# Designing a nanobody against a DUF968 domain: a patch of aromatics ringed by charge

The target is a DUF968 domain-containing protein, or possibly one domain of it. The site poses a mixed chemical problem. Phe40 and Tyr98 offer greasy aromatic surface, but Arg39, Glu42, Lys84 and Glu96 surround them with charge, and a polar tail runs through Ser103. A binder has to cover the first without mishandling the second.

The binder is a nanobody, numbered sequentially along the chain shown. Structures and binding outcomes alike are computed, not measured: plausible, perhaps, but only predictions.

Target sequence: MHLTNLAKKPPVGFKTGKPKKNKKYLDKIRQMPCCVCQRFGENQQSPTTAHHPIHERFGTEKVADEKAIPLCEGHHQGLWDQSKIAIHKEPKLWQETYGADYSYS

Starting nanobody: QVQLQESGGGLVQSGGSLRLSCAASRNISDLKATGWYRQAPGNQRELVASIYSTGYTRYVDSVKGRFTISRDIAENTVYLQMNSLNPEDTAVYYCKGFRQVGVSFDSYWGKGTQVTVSS

Backbone model:
Amino acid sequence: MHLTNLAKKPPVGFKTGKPKKNKKYLDKIRQMPCCVCQRFGENQQSPTTAHHPIHERFGTEKVADEKAIPLCEGHHQGLWDQSKIAIHKEPKLWQETYGADYSYS
Amino acid sequence: QVQLQESGGGLVQSGGSLRLSCAASRNISDLKATGWYRQAPGNQRELVASIYSTGYTRYVDSVKGRFTISRDIAENTVYLQMNSLNPEDTAVYYCKGFRQVGVSFDSYWGKGTQVTVSS
Repeated sequence: MHLTNLAKKPPVGFKTGKPKKNKKYLDKIRQMPCCVCQRFGENQQSPTTAHHPIHERFGTEKVADEKAIPLCEGHHQGLWDQSKIAIHKEPKLWQETYGADYSYS
Repeated sequence: QVQLQESGGGLVQSGGSLRLSCAASRNISDLKATGWYRQAPGNQRELVASIYSTGYTRYVDSVKGRFTISRDIAENTVYLQMNSLNPEDTAVYYCKGFRQVGVSFDSYWGKGTQVTVSS
């Protein structure tokens, strides 16, 4: 008598909706000038970081690395460069002042 | 389209003051930002001061405390009050406006006004 056990595989594809990481792309972004500083002619006062857009949310999906935009630390987090309006401190004021973050793609 | 016209330039002695005006052809509340730029001969055009639709202002370090950007929405005009002028402030001063159209930005330059500061 031969007994067979069948293990169920979890579904694939439908439960892994998060975007693939792209470190090479983010490293490229970090080497670019801040897009807000460039658009408005402001002097950049801090190194560029990669910002994943937060305006016009993508529902529960995480924003792909390829949609990241270059923001100096002052326009991004504003933790040590306090010379700018930081999007993570004042996201609505930032949008009113500079336009939606996704418009910089 | 937005047309910008600068006025108020001229010749002034060192230590003196001038007020530049930038009149816009449409409501300045429709501009996301308006800025003053200057260009001396042989140099690149540089930002001097800007005012955003939110009221936020920015200045380059060399003019802080001496220059003040402001706006009068009713007159559709942006001003640059320039105090304690020195010969290094000599340049053509340009007004630049930024208008958001959907997800895009258009920008518009005025024709410029000469400021000359004699020693």

## 1. Y52F + R58Y

Both positions are in CDR2. Tyr52 packs on the target's Phe40, Thr97 and Tyr98 and hydrogen-bonds to Glu42. Arg58 forms a salt bridge with Glu42 but also sits near Lys84, a like charge. Is the Y52F + R58Y variant a stronger or weaker binder than the parent sequence?

Stronger, by prediction, so both mutations are carried forward. Phe52 keeps the three packing contacts without the hydrogen bond, while Tyr58 packs on Glu42 and bonds to the backbone of Asn43. Relief from the repulsion near Lys84 may contribute, though the two mutations can't be separated.

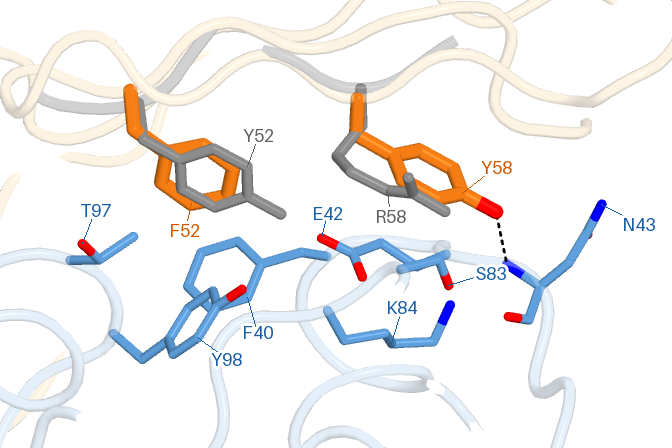
Y52F and R58Y, with the old side chains in gray, the new ones in orange and target residues including Phe40, Glu42 and Lys84 in blue. Dashes in these pictures mark polar contacts in a single prediction; a bond that most other predictions lack is treated as absent in the text.

## 2. F52V + Y56M + F98M

This variant trims three aromatics. In CDR2, Phe52 covers the target's Phe40, Thr97 and Tyr98, and Tyr56 packs on Ile85 and Thr97. In CDR3, Phe98 packs on Phe40. Would F52V + Y56M + F98M disrupt binding to the target?

Yes, binding is predicted to be badly disrupted, and the parent sequence stays. The model finds no dependable placement for the variant, so there are no new contacts to read. Losing three flat aromatic surfaces at once is a likely problem, but this variant can't say which matters most.

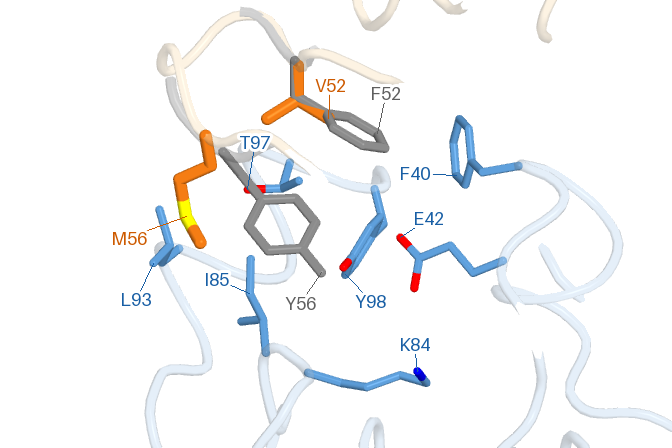
F52V and Y56M, laid onto the earlier design's pose, near the target's Phe40, Ile85, Thr97 and Tyr98.

## 3. F52H

Here Phe52 changes alone. It is the CDR2 residue resting on the target's Phe40, Thr97 and Tyr98. Would F52H hurt how this binder sticks to the target?

Yes, it's predicted to hurt a great deal, and Phe52 is kept. The modelled complex loses its definition, leaving no contacts to trust for His52. Histidine is still a ring, but a smaller and more polar one, which probably suits this greasy surface less well.

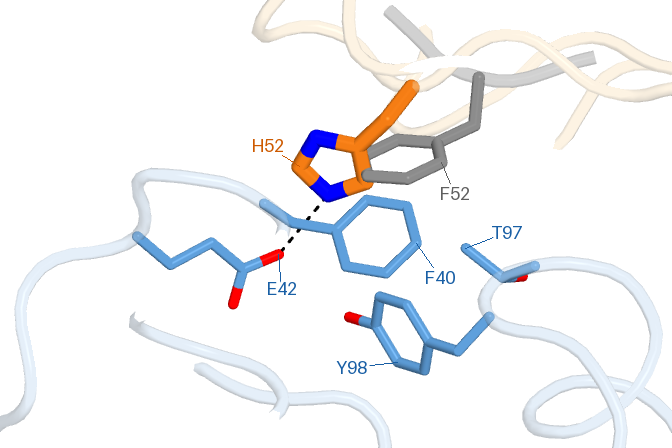
F52H beside the target's Phe40, Glu42, Thr97 and Tyr98.

## 4. A33G + F52Y + S104P

Ala33, in CDR1, packs on the target's Phe40. Phe52 covers Phe40, Thr97 and Tyr98, and the mutation restores the starting tyrosine. Ser104, in CDR3, only grazes Arg39. Is the A33G + F52Y + S104P variant a stronger or weaker binder than the parent sequence?

Much weaker, according to the prediction, so none of the three is kept. The binding pose can't be pinned down. Tyr52 was workable in the starting design, so it is not an obvious culprit. Glycine removes Ala33's small side chain and proline stiffens the loop, but the contacts don't show which change does the damage.

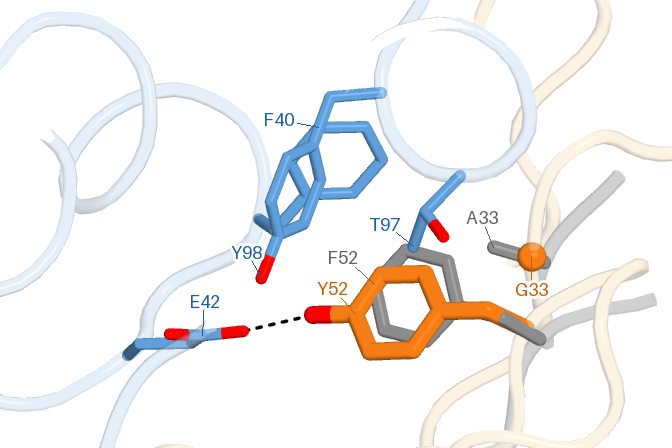
F52Y and A33G near the target's Phe40, Glu42, Thr97 and Tyr98.

## 5. Y56V

Tyr56, in CDR2, packs on the target's Ile85 and Thr97. Valine would leave a much smaller side chain there. Would Y56V disrupt binding to the target?

Yes, the computed binding is severely disrupted, and Tyr56 remains. The variant has no reliable modelled position on the target. With only this residue changed, the result suggests that the reach of a large aromatic matters here, and that a small greasy side chain is no substitute.

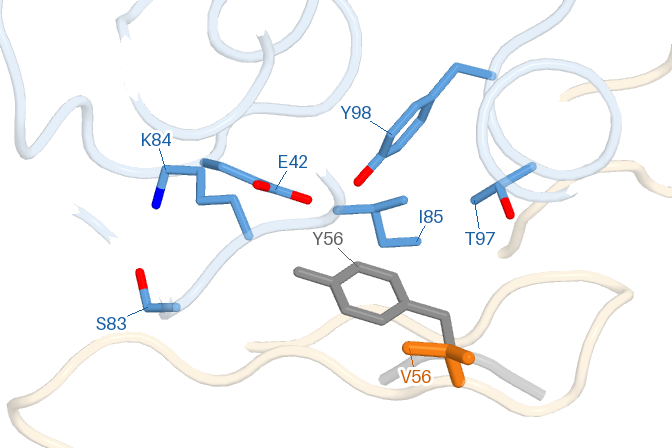
Y56V, laid onto the earlier design's pose, near the target's Ser83, Ile85 and Thr97.

## 6. F52L + F98N

Phe52 in CDR2 and Phe98 in CDR3 both pack on the target's Phe40, with Phe52 also reaching Thr97 and Tyr98. One becomes leucine, the other asparagine. Would F52L + F98N hurt how this binder sticks to the target?

Yes, the predicted harm is large, and the parent sequence stands. No trustworthy arrangement emerges from the model. Two aromatic contacts with Phe40 are replaced, one by a polar side chain, which plausibly weakens the greasy contact, but the blame can't be divided.

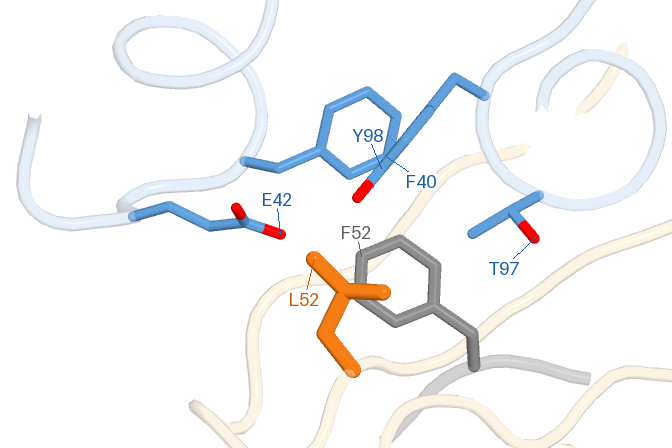
F52L beside the target's Phe40, Glu42, Thr97 and Tyr98.

## 7. Y58W + F105A

Tyr58, in CDR2, packs on the target's Glu42 and hydrogen-bonds to the backbone of Asn43. Phe105, in CDR3, packs on Arg39, Phe40 and Tyr98. Is the Y58W + F105A variant a stronger or weaker binder than the parent sequence?

Far weaker, on the model's reckoning, so neither mutation is adopted. The binder shifts to a different pose: Trp58 now packs on Gln45 and bonds to the backbone of Gln44, while Ala105 holds no steady contact. Alanine is probably too small to replace phenylalanine's contacts, although the tryptophan may also play a part.

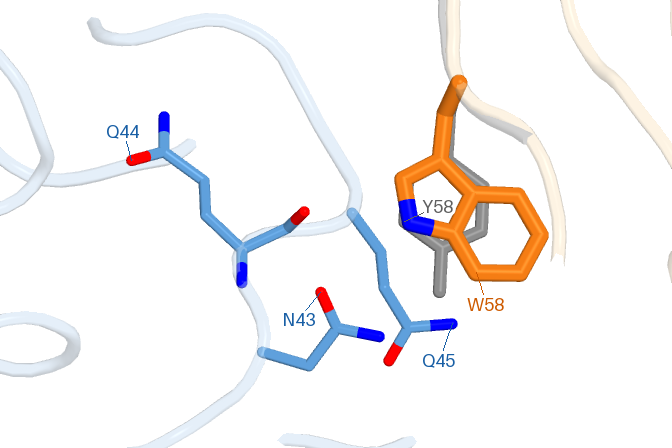
Y58W near the target's Asn43, Gln44 and Gln45, with the old binder laid onto the new pose.

## 8. A33Y + F52S + Y56L

Ala33 packs on the target's Phe40, Phe52 on Phe40, Thr97 and Tyr98, and Tyr56 on Ile85 and Thr97. This variant enlarges the first, in CDR1, and shrinks the other two, in CDR2. Would A33Y + F52S + Y56L disrupt binding to the target?

Yes, profoundly, if the prediction holds, and all three mutations are dropped. The interface can't be modelled with any assurance. Serine is small and polar where Phe52 was broad and greasy, a likely handicap, but the other two changes remain entangled with it.

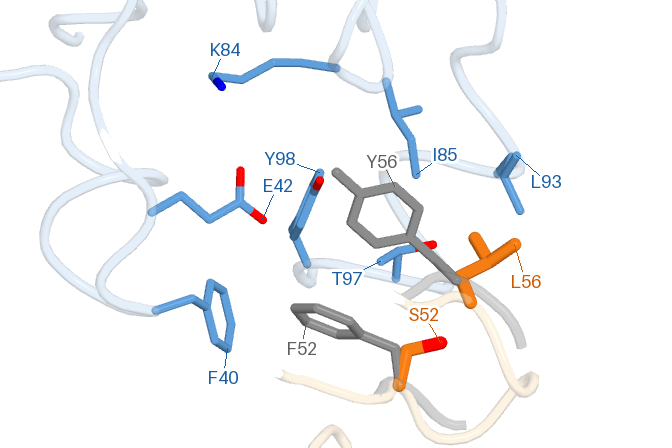
Y56L and F52S, laid onto the earlier design's pose, near the target's Phe40, Ile85, Thr97 and Tyr98.

## 9. F98M

Phe98, in CDR3, packs on the target's Phe40. Methionine keeps the greasiness but gives up the ring. Would F98M hurt how this binder sticks to the target?

Yes, it's expected to hurt severely, so Phe98 stays. The variant's position on the target becomes too uncertain to interpret. As a lone mutation, it suggests that greasiness alone is not enough at 98 and that the aromatic ring matters against Phe40.

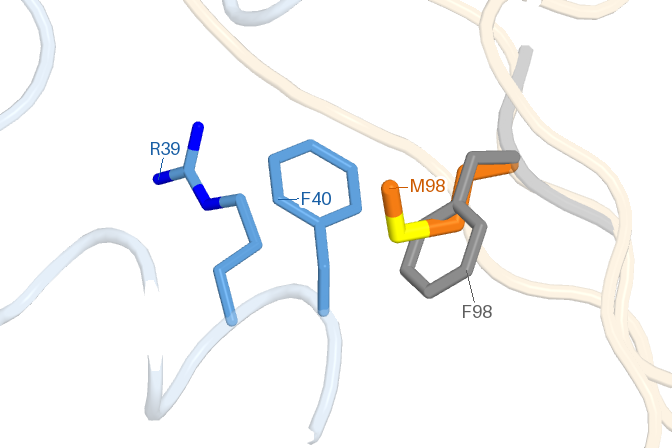
F98M, laid onto the earlier design's pose, near the target's Arg39 and Phe40.

## 10. F52V + Y58G + F98G

Phe52 packs on the target's Phe40, Thr97 and Tyr98; Tyr58 packs on Glu42 and bonds to the backbone of Asn43; Phe98 packs on Phe40. Is the F52V + Y58G + F98G variant a stronger or weaker binder than the parent sequence?

Much weaker in the prediction, and the parent sequence is unchanged. Nothing about the modelled interface is firm enough to describe. Two glycines and a valine remove a great deal of side-chain surface, a reasonable explanation for the group but not for any one member.

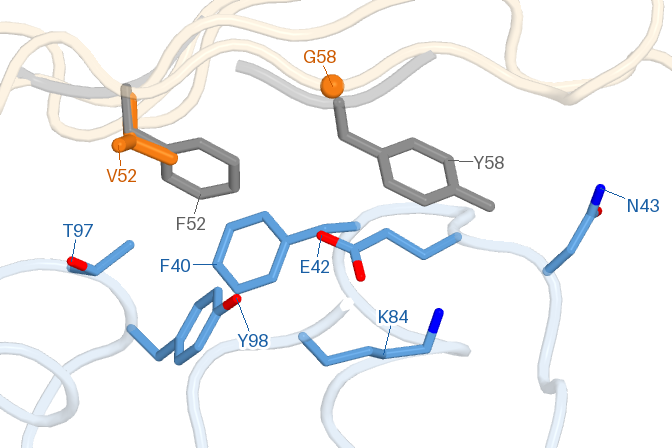
F52V and Y58G, laid onto the earlier design's pose, near the target's Phe40, Glu42, Asn43 and Tyr98.

## 11. Y56M

Tyr56 again changes alone, losing the ring that packs on the target's Ile85 and Thr97. Methionine is longer than valine and more flexible. Would Y56M disrupt binding to the target?

Yes, drastically, according to the model, and Tyr56 is retained. Once more, the complex has no well-defined pose. Alongside Y56V, this suggests that neither a short nor a long aliphatic side chain replaces the tyrosine ring.

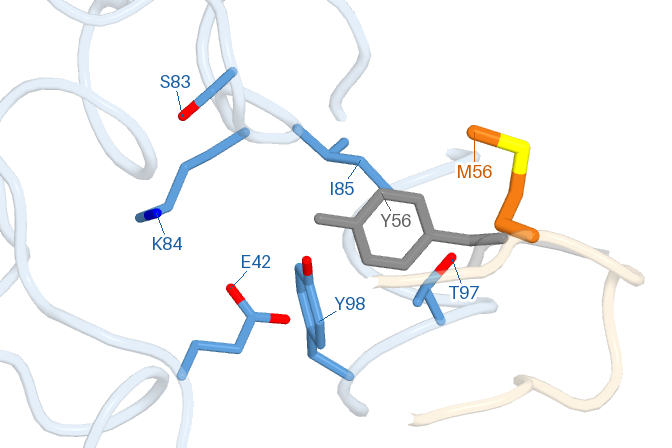
Y56M, laid onto the earlier design's pose, near the target's Ser83, Ile85 and Thr97.

## 12. F105W

Phe105, in CDR3, packs on the target's Arg39, Phe40 and Tyr98. Tryptophan offers a larger aromatic surface. Would F105W hurt how this binder sticks to the target?

No, it should help, and by a large margin in the prediction. Trp105 joins the parent sequence. It packs on the same three residues, while the binder's Phe98 gains contact with Arg39 and Val103 loses a backbone hydrogen bond to Ser103. The wider ring system may cover the patch better, though the contact list alone hardly explains so large a gain.

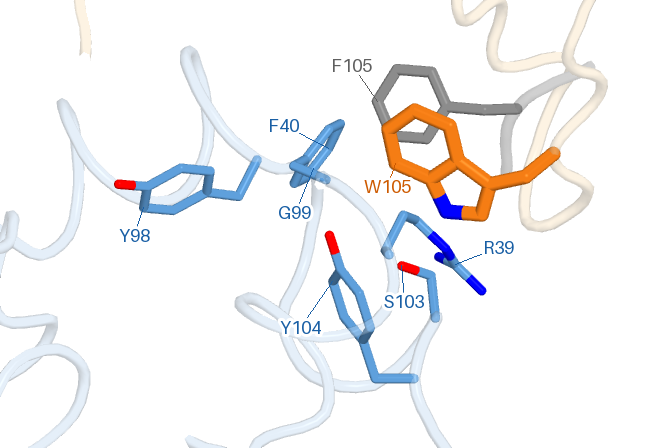
F105W near the target's Arg39, Phe40, Tyr98 and Ser103.

## 13. Q100F

Gln100, in CDR3, makes only slight contact with the target's Gly99 and Ser103. Is the Q100F variant a stronger or weaker binder than the parent sequence?

Neither; the two are predicted to be about on par, so Gln100 stays for now. Phe100 does pack more fully on Gly99 and Ser103. The added contact brings no clear computed benefit, and the structure doesn't show why.

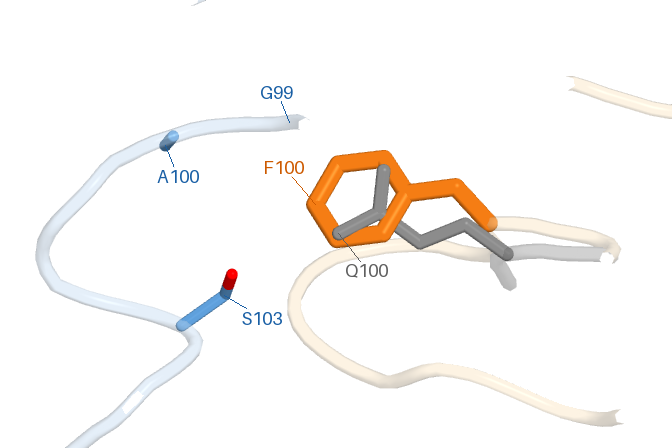
Q100F near the target's Gly99, Ala100 and Ser103.

## 14. F52R

Phe52 still packs on the target's Phe40, Thr97 and Tyr98 in CDR2. Arginine would put a positive charge there, with Glu42 nearby. Would F52R disrupt binding to the target?

Yes, the predicted disruption is large, and Phe52 holds its place. The model offers no stable picture of Arg52. A charged side chain is probably a poor match for the aromatic surface, whatever Glu42 might offer in return.

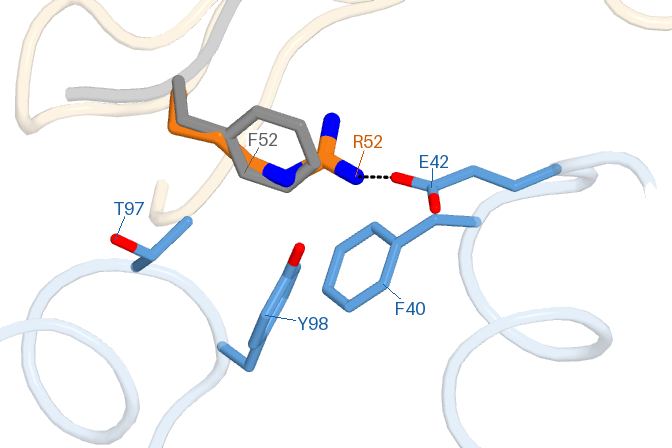
F52R beside the target's Phe40, Glu42, Thr97 and Tyr98.

## 15. K32I + Q100L + S107E

Lys32, in CDR1, hydrogen-bonds to the backbone of the target's Glu96. In CDR3, Gln100 lightly touches Gly99 and Ser103, and Ser107 has no steady contact. Would K32I + Q100L + S107E hurt how this binder sticks to the target?

No, the variant is predicted to bind better, and all three mutations are carried forward. Ile32 packs on Thr97 and Tyr98, Leu100 packs on Gly99 and Ser103, and Glu107 forms a salt bridge with Arg39. Trp105 swaps its Tyr98 contact for Tyr104 and a hydrogen bond to the backbone of Ser103. The opposite charges at Glu107 and Arg39 plausibly help, but the three mutations share the credit.

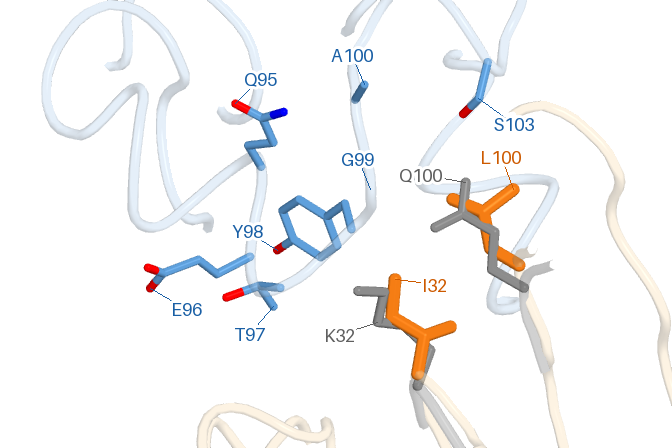
K32I and Q100L near the target's Glu96, Thr97, Tyr98, Gly99 and Ser103.

## 16. I32V + L100R + V103M

Ile32 packs on the target's Thr97 and Tyr98, Leu100 on Gly99 and Ser103, and Val103, also in CDR3, on Tyr102 and Ser103. Is the I32V + L100R + V103M variant a stronger or weaker binder than the parent sequence?

Weaker, by a plain margin in the prediction, so the parent sequence is kept. Val32 just brushes Thr97, and Met103 keeps Val103's contacts. Trp105 regains Tyr98 but loses Tyr104 and its hydrogen bonds to Ser103. Arg100 lies near Arg39, and that like-charge pairing is a probable cost, though not an isolated one.

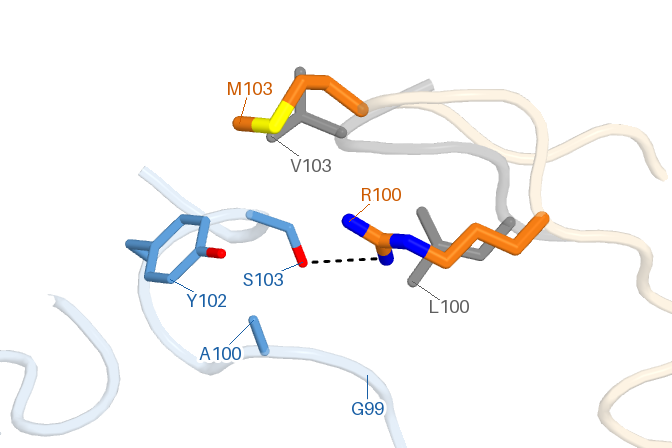
L100R and V103M near the target's Gly99, Ala100, Tyr102 and Ser103.

## 17. L100S + G102L

Both mutations are in CDR3. Leu100 packs on the target's Gly99 and Ser103, while Gly102 has only a faint contact with Ser103. Would L100S + G102L disrupt binding to the target?

Yes, heavily, in the computed result, and neither is kept. Ser100 and Leu102 have no steady contacts. Elsewhere, Leu47 in the framework loses Glu42, and Trp105 loses its hydrogen bonds to Ser103. Serine's small side chain may give up Leu100's packing, but the role of G102L is unresolved.

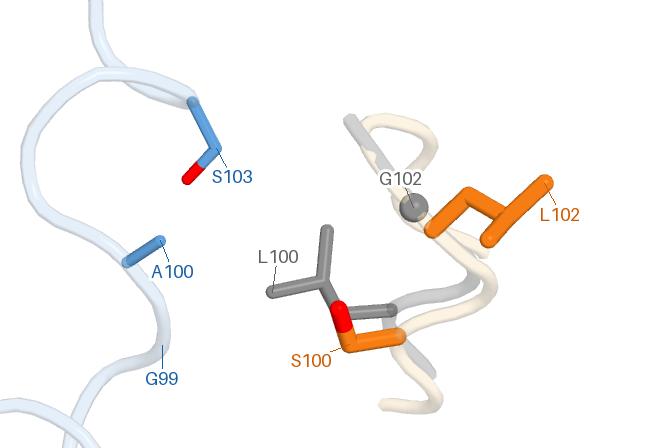
L100S and G102L near the target's Gly99, Ala100 and Ser103.

## 18. T54L + Y58D

Thr54, in CDR2, packs on the target's Leu93, Glu96 and Thr97 and hydrogen-bonds to Thr97. Tyr58 packs on Glu42 and bonds to the backbone of Asn43. Would T54L + Y58D hurt how this binder sticks to the target?

Yes, the expected loss is large, and both original residues remain. The binder can't be placed with any certainty. Leucine can't make Thr54's side-chain hydrogen bond, and Asp58 would bring negative charge towards Glu42. Either could plausibly hurt, and the variant doesn't separate them.

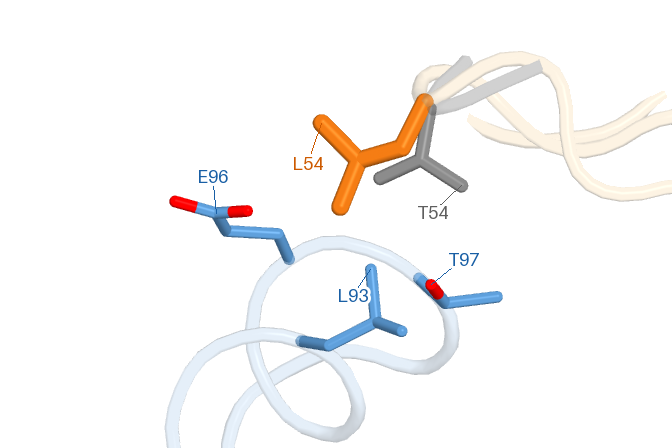
T54L, laid onto the earlier design's pose, near the target's Leu93, Glu96 and Thr97.

## The final design

The overall best is the variant from section 15. It carries K32I, Y52F, R58Y, Q100L, F105W and S107E, and is predicted to bind far more strongly than the starting nanobody.

Final nanobody: QVQLQESGGGLVQSGGSLRLSCAASRNISDLIATGWYRQAPGNQRELVASIFSTGYTYYVDSVKGRFTISRDIAENTVYLQMNSLNPEDTAVYYCKGFRLVGVSWDEYWGKGTQVTVSS

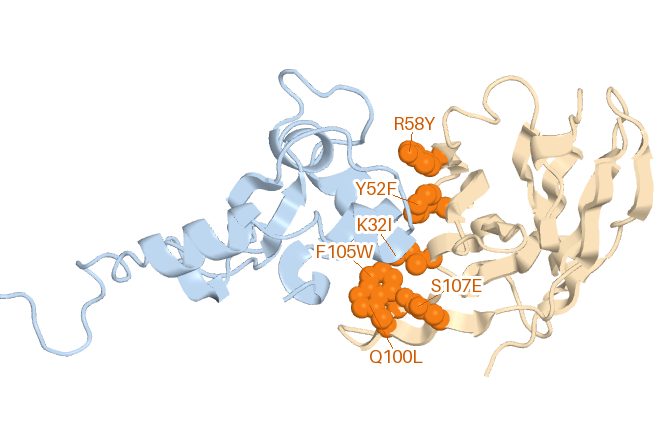
The whole final complex, with the target in pale blue, the binder in pale orange and the side chains that differ from the start as orange spheres.

## What this target wants from a binder

The predictions favor aromatic side chains around the target's Phe40. Position 52 wants phenylalanine: histidine and arginine each fail alone, while tyrosine works in the starting design. Tyr56 and Phe98 also look hard to replace, since the aliphatic swaps tested singly there fare far worse. At 105, tryptophan is the clearest single improvement.

Around that core, the evidence is less separable. Tyr58 appears in every improved design, and Thr54 combines packing with a hydrogen bond, but their replacements were only tested in company. Greasy side chains at 32 and 100 and a negative charge at 107, facing Arg39, belong to the best design as a set. Phenylalanine at 100 is neutral on its own.

The predictions advise against polar or charged groups at 52, aliphatic stand-ins for Tyr56 and Phe98, and, more tentatively, a positive charge at 100 near Arg39. Extra contact is no guarantee of stronger predicted binding, and only experiment can show whether any of these designs binds at all.